A Minibinder for the Pectinesterase Inhibitor Domain of Dillenia turbinata

The target is the pectinesterase inhibitor domain from Dillenia turbinata.

Target sequence: MSSRPSMSPKFFILFHVVFSVIVASQGDPVEDICNKTPYPNLCTSIAKEAGVKEADAKKIGLAVFEKDNAKAIETLNFIKQLLNQKPDPSILKPLQDCSGSYEAVVTEMGPIRDGLALGNPKFAEQYANSCATEANNCEGYFPPSKSPLTDKNKDVHDLSAVIATLAHLLL

Starting binder, which is the first working design: MSEIEEEIYRLIDLAQSSLDSGTPFSSDDFDKLTDLIDKEYPGSSPSDRIKRALLMIELLKLAYPDGKPNIDEKNQ

The structures and the binding outcomes described here all come from computer prediction, and none has been measured in a laboratory.

Round 1. What happens with valine in place of Thr34 and methionine in place of Arg49? In the starting binder, Thr34 sits on helix 2 and rests against the target's Phe123. Arg49, on helix 3, lies against the target's Glu108 and Glu134 and forms a salt bridge with Glu134.

Result: The changed binder is a much poorer predicted binder, so the working design stays as it is. The model finds no placement it trusts, which leaves no new contacts to read. Methionine carries no charge and cannot pair with Glu134, a likely part of the problem, though the two replacements cannot be judged separately.

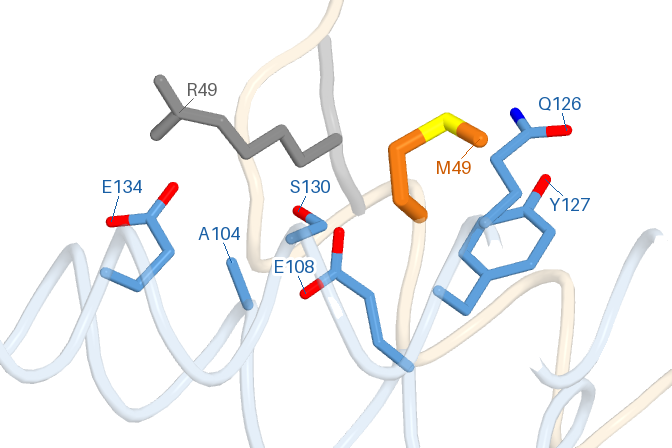
Methionine in place of Arg49, laid onto the earlier design's pose, with the old side chain in gray, the new one in orange and the target's Ala104, Glu108, Gln126, Tyr127, Ser130 and Glu134 in blue. Only one of the repeated predictions is pictured each time, with dashes for its possible hydrogen bonds; some don't hold up in repeat predictions, and the text doesn't count them.

Round 2. How does the binder respond to asparagine in place of Arg49, valine in place of Ile50 and tryptophan in place of Leu60? All three positions are on helix 3. Arg49 has the contacts and salt bridge already described, Ile50 nestles against the target's Glu103, Ala104 and Thr107, and Leu60 makes only slight contact with the target's Asp114, Leu118 and Asn120.

Result: By the model, this version is far less likely to bind, and it is set aside. Again there is no reliable pose to examine. Asparagine is polar but uncharged, so it too would give up the salt bridge to Glu134. That may contribute, but the share of each replacement is unknown.

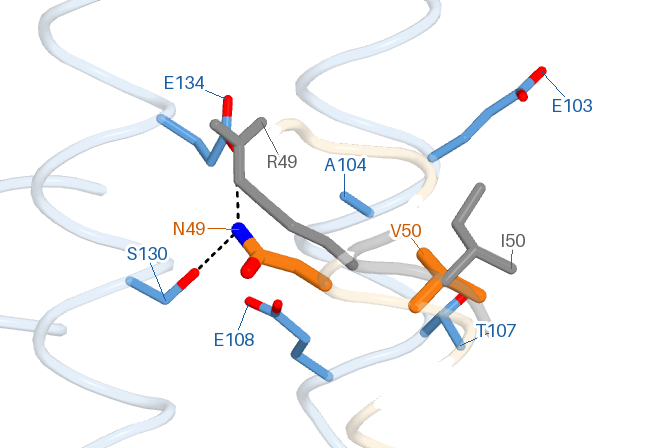
Asparagine in place of Arg49 and valine in place of Ile50, shown with the target's Glu103, Ala104, Thr107, Glu108, Ser130 and Glu134.

Round 3. What do histidine in place of Met56 and phenylalanine in place of Leu60 do? Met56, on helix 3, packs against the target's Pro111, Phe123 and Tyr127. Leu60 is the lightly engaged residue from the previous round.

Result: The predicted effect is positive, and both replacements carry forward into the working design. His56 keeps its contact with Phe123 and Tyr127, gives up Pro111, and gains a hydrogen bond to Tyr127. Phe60 now packs against Asp114, Asn120 and Phe123. Nearby, the backbone of the binder's Arg52 hydrogen-bonds to Tyr127, and Ala53 touches that same tyrosine. Histidine can both stack on aromatic rings and hydrogen-bond, which probably suits this spot, although the round does not separate it from Phe60.

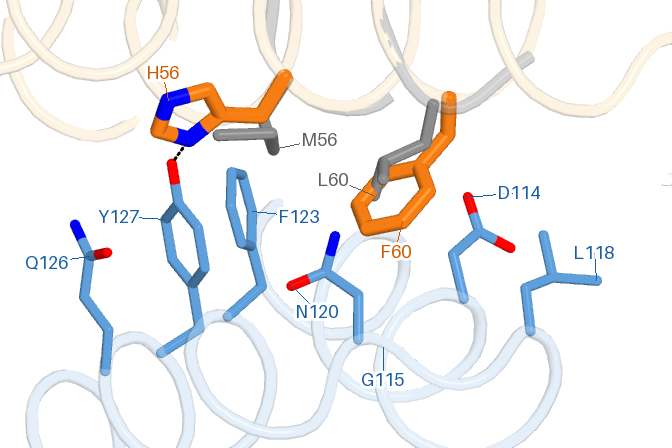
Histidine in place of Met56 and phenylalanine in place of Leu60, shown with the target's Asp114, Gly115, Leu118, Asn120, Phe123, Gln126 and Tyr127.

Round 4. Can methionine stand in place of Phe30? This is a single replacement on helix 2, where Phe30 packs against the target's Phe123.

Result: Methionine makes a poorer predicted binder, and Phe30 stays. Met30 still packs against Phe123, so the contact survives in name. The likely difference is one of character: methionine is greasy but not aromatic, and it may be a less fitting partner for a phenylalanine ring.

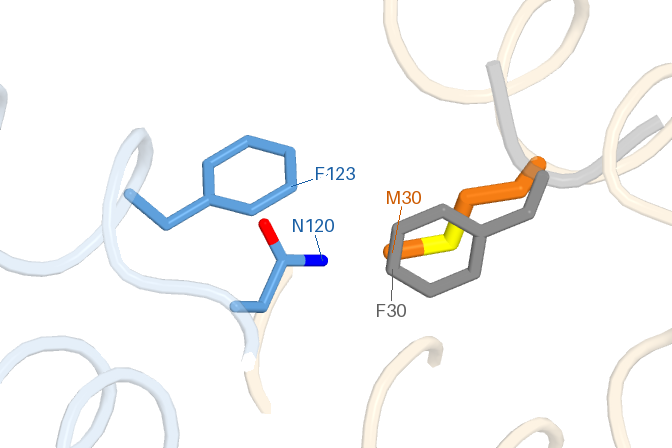
Methionine in place of Phe30, shown with the target's Asn120 and Phe123.

Round 5. What follows from tyrosine in place of Phe30 together with isoleucine in place of Pro46? Phe30 meets the target's Phe123 as before, while Pro46, on helix 3, rests on the target's Gly100.

Result: The pair is expected to reduce affinity, and neither replacement is kept. Tyr30 hydrogen-bonds to Asn120 but no longer packs against Phe123. Ile46 touches Ala104 as well as Gly100, and Phe60 reaches Pro111. Against these gains, the binder's Asp38 loses its hydrogen bond to Gln126, Ile50 loses its contact with Thr107, and the backbone of Arg52 loses its bond to Tyr127. The new contacts probably do not repay those losses, and the blame cannot be divided between the two replacements.

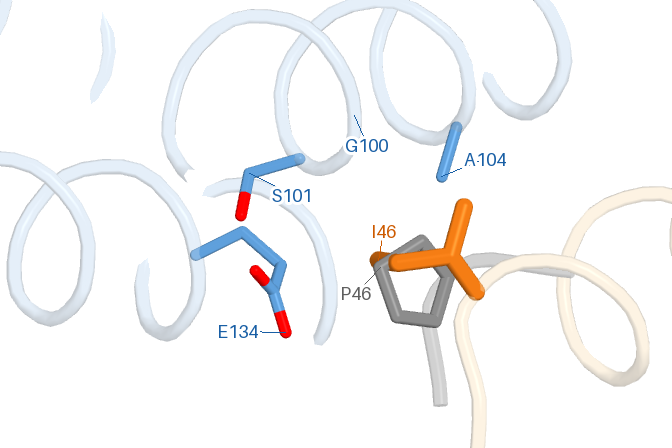
Isoleucine in place of Pro46, shown with the target's Gly100, Ser101, Ala104 and Glu134.

Round 6. Is a different positive charge enough, with lysine in place of Arg49 and threonine in place of Pro46? In the current working design Arg49 packs against the target's Glu134 and pairs with it in a salt bridge, and Pro46 sits on Gly100.

Result: The predicted effect is strongly negative, and the working design is unchanged. No trustworthy pose emerges. Lysine keeps the positive charge, so loss of charge cannot be the explanation here. Either arginine's larger, flatter end group matters or threonine is a poor substitute for proline, and the round cannot say which.

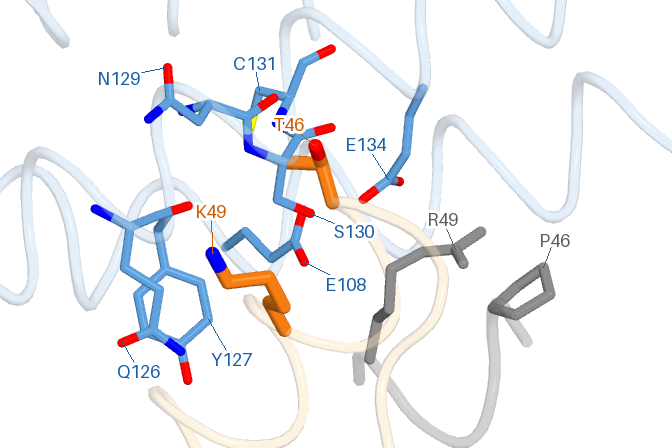
Lysine in place of Arg49 and threonine in place of Pro46, laid onto the earlier design's pose, with the target's Glu108, Gln126, Tyr127, Asn129, Ser130, Cys131 and Glu134.

Round 7. How does helix 3 fare with lysine in place of Leu54, tryptophan in place of Ile57 and leucine in place of Phe60? Leu54 packs against the target's Thr107, Ile57 against Gly110 and Pro111, and Phe60 against Asp114, Asn120 and Phe123.

Result: This is a better predicted binder, and all three replacements join the working design, returning position 60 to its original leucine. Lys54 still packs against Thr107. Trp57 covers Gly110, Pro111 and Asp114 and hydrogen-bonds to Asp114, while Leu60 touches Pro111 as well as the three residues Phe60 met. Two contacts disappear: the salt bridge from the binder's Arg52 to Glu108, and Ala53's packing on Pro111. Tryptophan's broad aromatic surface and its ability to hydrogen-bond plausibly help, but the three replacements share the credit.

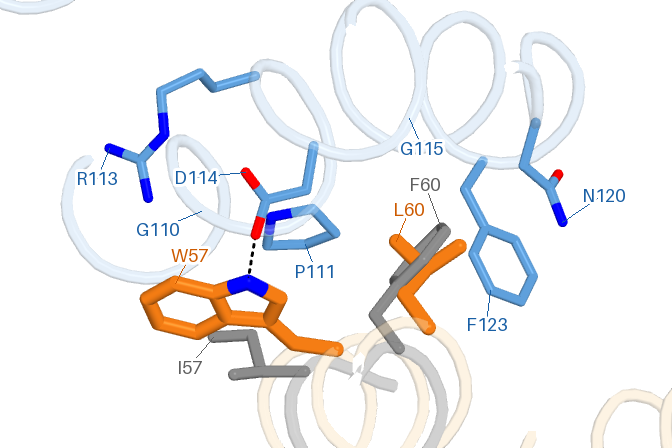
Leucine in place of Phe60 and tryptophan in place of Ile57, shown with the target's Gly110, Pro111, Arg113, Asp114, Gly115, Asn120 and Phe123.

Round 8. What is the effect of tyrosine in place of Pro46, phenylalanine in place of His56 and histidine in place of Leu60? Pro46 rests on the target's Gly100, His56 packs against Phe123 and Tyr127 with a hydrogen bond to Tyr127, and Leu60 packs against Pro111, Asp114, Asn120 and Phe123.

Result: The model rates this version far less likely to bind, and it is dropped. It also gives no dependable pose. Phenylalanine keeps an aromatic ring at position 56 but its side chain cannot hydrogen-bond to Tyr127, which may be one cause among three.

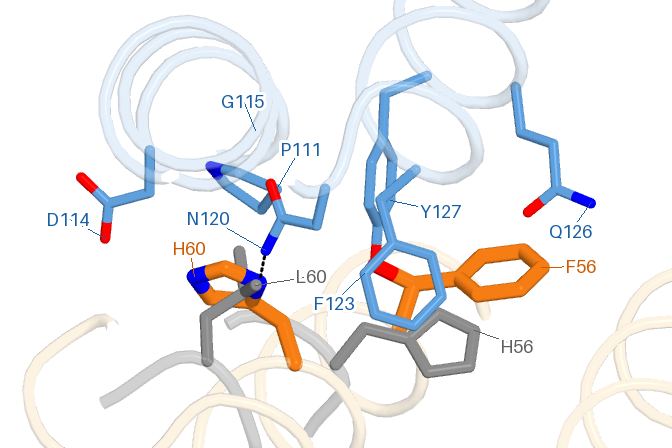
Histidine in place of Leu60 and phenylalanine in place of His56, shown with the target's Pro111, Asp114, Gly115, Asn120, Phe123, Gln126 and Tyr127.

Round 9. What changes with methionine in place of His56, threonine in place of Trp57 and phenylalanine in place of Leu60? His56 and Leu60 hold the contacts just described, and Trp57 packs against the target's Gly110, Pro111 and Asp114 with a hydrogen bond to Asp114.

Result: Affinity is expected to fall sharply, and the working design stands. Met56 meets only Phe123, and Thr57 grazes Pro111 and Asp114. Phe60 does well by contacts, touching Asp114, Leu118, Asn120 and Phe123. The binder's Asp31 gains a hydrogen bond to Asn120, and its Asp35 a salt bridge to Lys122. However, Arg52's backbone bond and Ala53's packing, both to Tyr127, are gone, as is the hydrogen bond from Tyr64's side chain to the backbone of Leu118. Threonine is much smaller than tryptophan, which likely explains the thinner contact at 57.

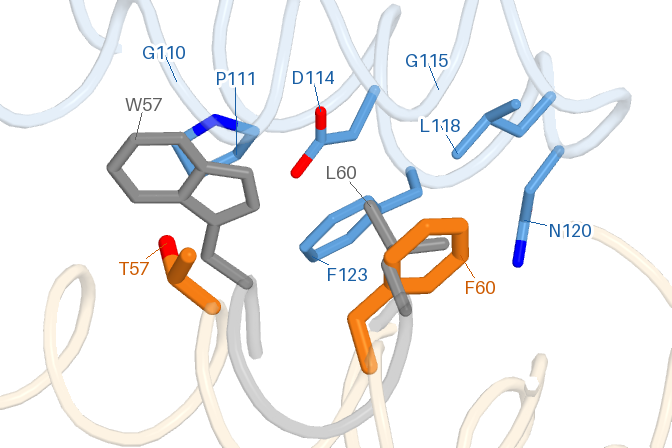
Phenylalanine in place of Leu60 and threonine in place of Trp57, shown with the target's Gly110, Pro111, Asp114, Gly115, Leu118, Asn120 and Phe123.

Round 10. How does the design take serine in place of Asp38, isoleucine in place of His56 and asparagine in place of Leu60? Asp38, on helix 2, hydrogen-bonds to the target's Gln126. His56 and Leu60 are as in the working design, the first on Phe123 and Tyr127, the second on Pro111, Asp114, Asn120 and Phe123.

Result: A much poorer predicted binder results, and nothing carries over. The model offers no firm pose. Isoleucine cannot hydrogen-bond through its side chain, so the link to Tyr127 would be lost, a plausible but unisolated cause.

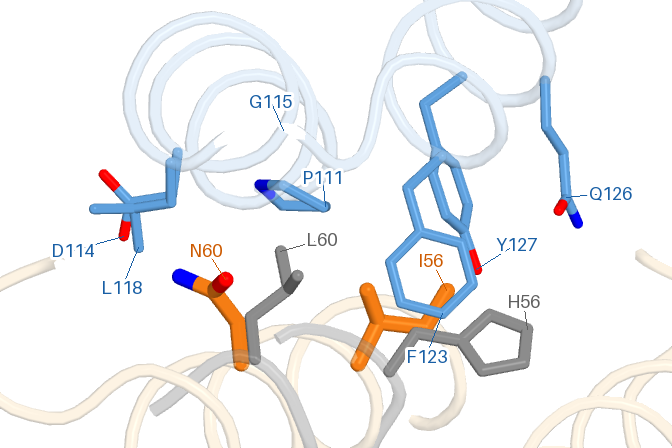
Asparagine in place of Leu60 and isoleucine in place of His56, laid onto the earlier design's pose, with the target's Pro111, Asp114, Gly115, Leu118, Phe123, Gln126 and Tyr127.

Round 11. What do threonine in place of Asp38 and leucine in place of Arg49 bring? Asp38 hydrogen-bonds to the target's Gln126, and Arg49 packs against and pairs with Glu134.

Result: The predicted effect is again strongly negative, so both original residues remain. With no credible pose, the contacts offer no help. Leucine is uncharged and cannot form the salt bridge to Glu134, which probably hurts, but threonine's part is unknown.

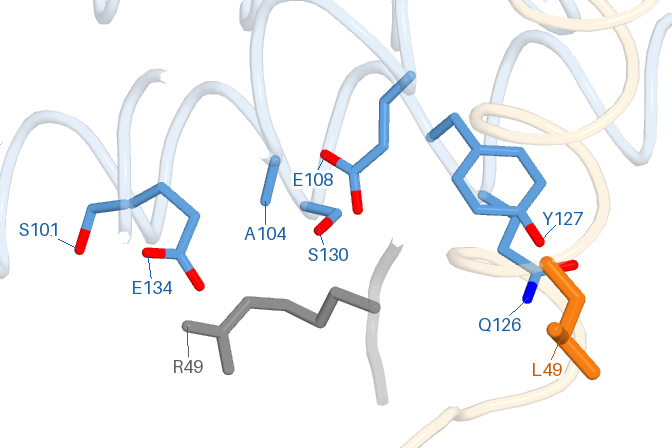
Leucine in place of Arg49, laid onto the earlier design's pose, with the target's Ser101, Ala104, Glu108, Gln126, Tyr127, Ser130 and Glu134.

Round 12. What does position 56 do on its own, with methionine in place of His56 and nothing else changed? His56 packs against the target's Phe123 and Tyr127 and hydrogen-bonds to Tyr127. Methionine is also what the starting binder has here.

Result: This one replacement makes the design far less likely to bind, by the model, and His56 stays. Met56 still packs against both aromatic residues but has no hydrogen bond to Tyr127. The bond from Arg52's backbone to Tyr127 and the one from Tyr64's side chain to the backbone of Leu118 vanish too. Because the replacement stands alone, the result points to histidine itself, probably through its polar, hydrogen-bonding ring.

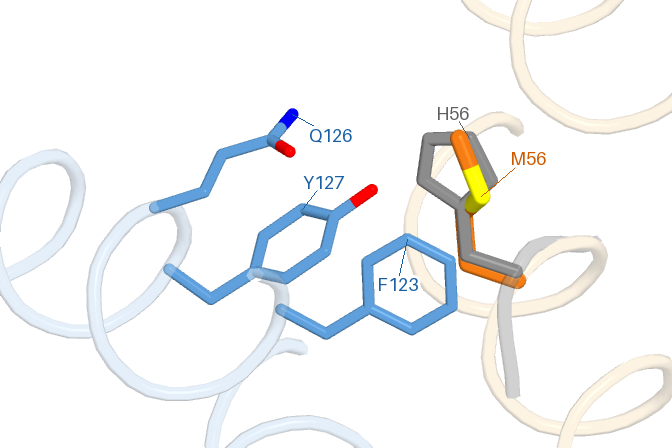
Methionine in place of His56, shown with the target's Phe123, Gln126 and Tyr127.

Round 13. Does one more carbon matter, with glutamate in place of Asp38? Asp38 hydrogen-bonds to the target's Gln126 from helix 2, and glutamate carries the same charge on a longer side chain.

Result: Glutamate is expected to enhance affinity, and it enters the working design. Glu38 keeps the hydrogen bond to Gln126, while Tyr64's bond to the backbone of Leu118 is lost. The listed contacts therefore do not explain the gain. The longer side chain may simply reach Gln126 more comfortably, but that is a guess.

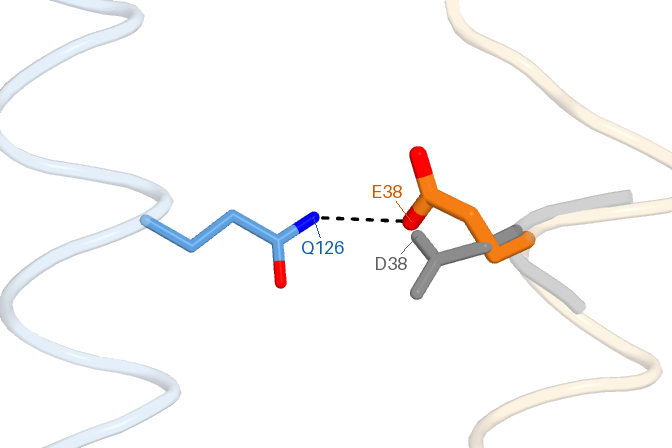
Glutamate in place of Asp38, shown with the target's Gln126.

Round 14. What comes of leucine in place of Thr34, glutamine in place of Pro46 and glutamine in place of Lys54? Thr34 packs against the target's Phe123, Pro46 against Gly100, and Lys54 against Thr107.

Result: The trio is a much poorer predicted binder and is not kept. Each new residue touches the same target residue as the old one, so the local contacts do not account for the drop. Elsewhere, Glu38 loses its hydrogen bond to Gln126 and Arg52's backbone loses its bond to Tyr127. Those losses may matter, but which replacement causes them is unclear.

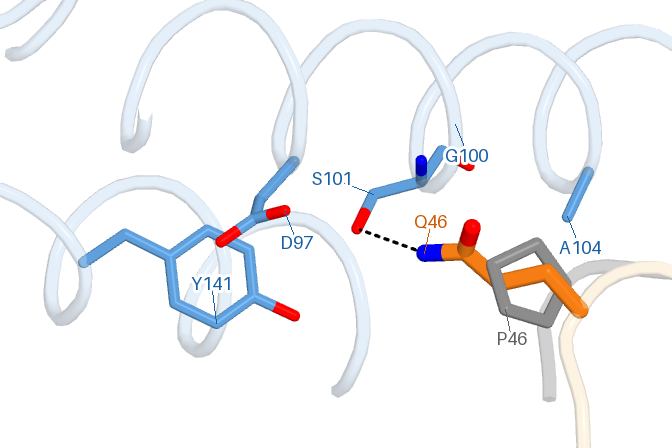
Glutamine in place of Pro46, shown with the target's Asp97, Gly100, Ser101, Ala104 and Tyr141.

Round 15. How does the binder fare with alanine in place of Glu38, tyrosine in place of Arg49 and glutamate in place of Ala53? Glu38 hydrogen-bonds to the target's Gln126, Arg49 packs against and pairs with Glu134, and Ala53, on helix 3, packs against Glu108 and Tyr127.

Result: By the model, binding becomes far less likely, and the working design holds. No pose is reliable enough to interpret. The round removes a positive charge near Glu134 and adds a negative one near Glu108, so unfavorable charge is a reasonable suspect, with no way to weigh each replacement.

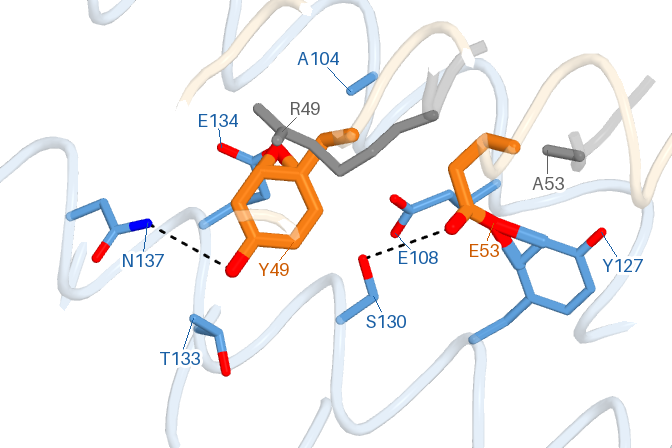
Tyrosine in place of Arg49 and glutamate in place of Ala53, shown with the target's Ala104, Glu108, Tyr127, Ser130, Thr133, Glu134 and Asn137.

Round 16. Could a charged residue serve at position 57, with arginine in place of Trp57? The tryptophan packs against the target's Gly110, Pro111 and Asp114 and hydrogen-bonds to Asp114.

Result: The predicted effect is negative, and Trp57 remains. Arg57 covers the same three residues and forms a salt bridge with Asp114, yet it also brings its positive charge close to the target's Arg113. Ala53 gains contact with Thr107 and Pro111, while Leu60 loses Pro111. Repulsion from Arg113 and the loss of an aromatic surface probably outweigh the new salt bridge.

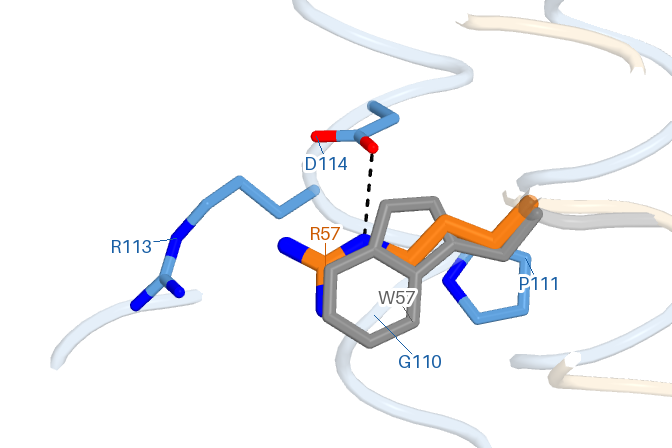
Arginine in place of Trp57, shown with the target's Gly110, Pro111, Arg113 and Asp114.

Round 17. Would Glu103 reward a positive charge, with arginine in place of Ile50? Ile50 packs against the target's Glu103, Ala104 and Thr107.

Result: Arginine is expected to reduce affinity by a wide margin, and Ile50 is kept. Arg50 touches the same three residues and adds a salt bridge with Glu103, so the contact list alone would suggest a gain. A likely reason is that a long, charged side chain fits poorly where a compact, greasy one sits.

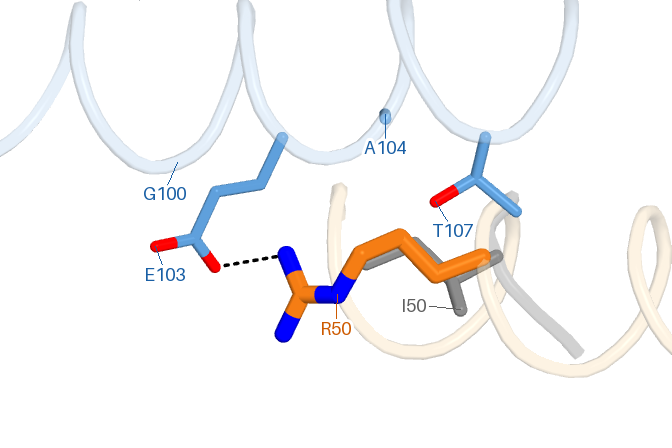
Arginine in place of Ile50, shown with the target's Gly100, Glu103, Ala104 and Thr107.

The best design overall is the one reached in round 13. It differs from the starting binder by glutamate at 38, lysine at 54, histidine at 56 and tryptophan at 57, and it is a much better predicted binder than the start.

Final design: MSEIEEEIYRLIDLAQSSLDSGTPFSSDDFDKLTDLIEKEYPGSSPSDRIKRAKLHWELLKLAYPDGKPNIDEKNQ

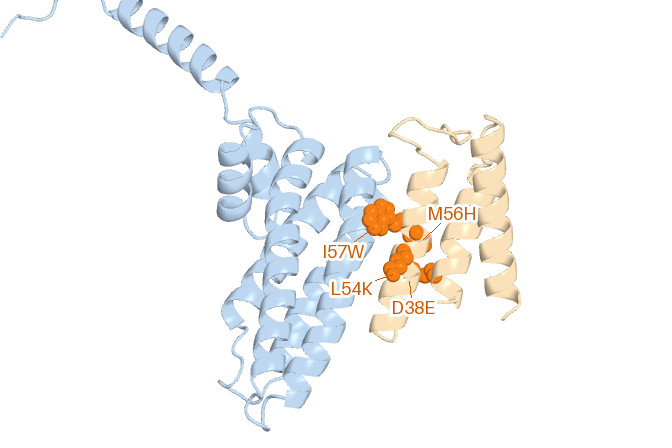
The whole final complex, with the target in pale blue, the binder in pale orange, and the side chains that differ from the start as orange spheres.

What does this target want from a binder? The predictions favor a helix 3 that carries most of the interface, with helix 2 supporting it. The clearest evidence comes from replacements made alone. Position 56 favors histidine, which meets the target's Phe123 and Tyr127 and hydrogen-bonds to the tyrosine; methionine is much poorer there. Position 57 favors tryptophan over arginine, beside Pro111 and Asp114 but close to Arg113. Position 50 favors greasy isoleucine against Ala104 and Thr107, even though arginine can pair with Glu103. Position 30 favors phenylalanine over methionine against Phe123, and position 38 favors glutamate over aspartate opposite Gln126.

Other lessons are less certain, because the replacements came in groups. Arginine at 49, paired with Glu134, looks important: methionine, asparagine, lysine, leucine and tyrosine all appear only in much poorer versions. Proline at 46 is never bettered by isoleucine, threonine, tyrosine or glutamine, nor threonine at 34 by valine or leucine. Position 60 suits leucine in the final design, but phenylalanine appears in both a better and a much poorer version, so its value depends on its neighbors or remains unsettled. Lysine at 54 arrives with a successful group and has no test of its own.

What the predictions advise against is giving up the positive charge facing Glu134, placing a positive charge near Arg113, or putting a charged side chain in the greasy spot at position 50. They also caution that a new salt bridge or a longer list of contacts does not guarantee a better predicted binder.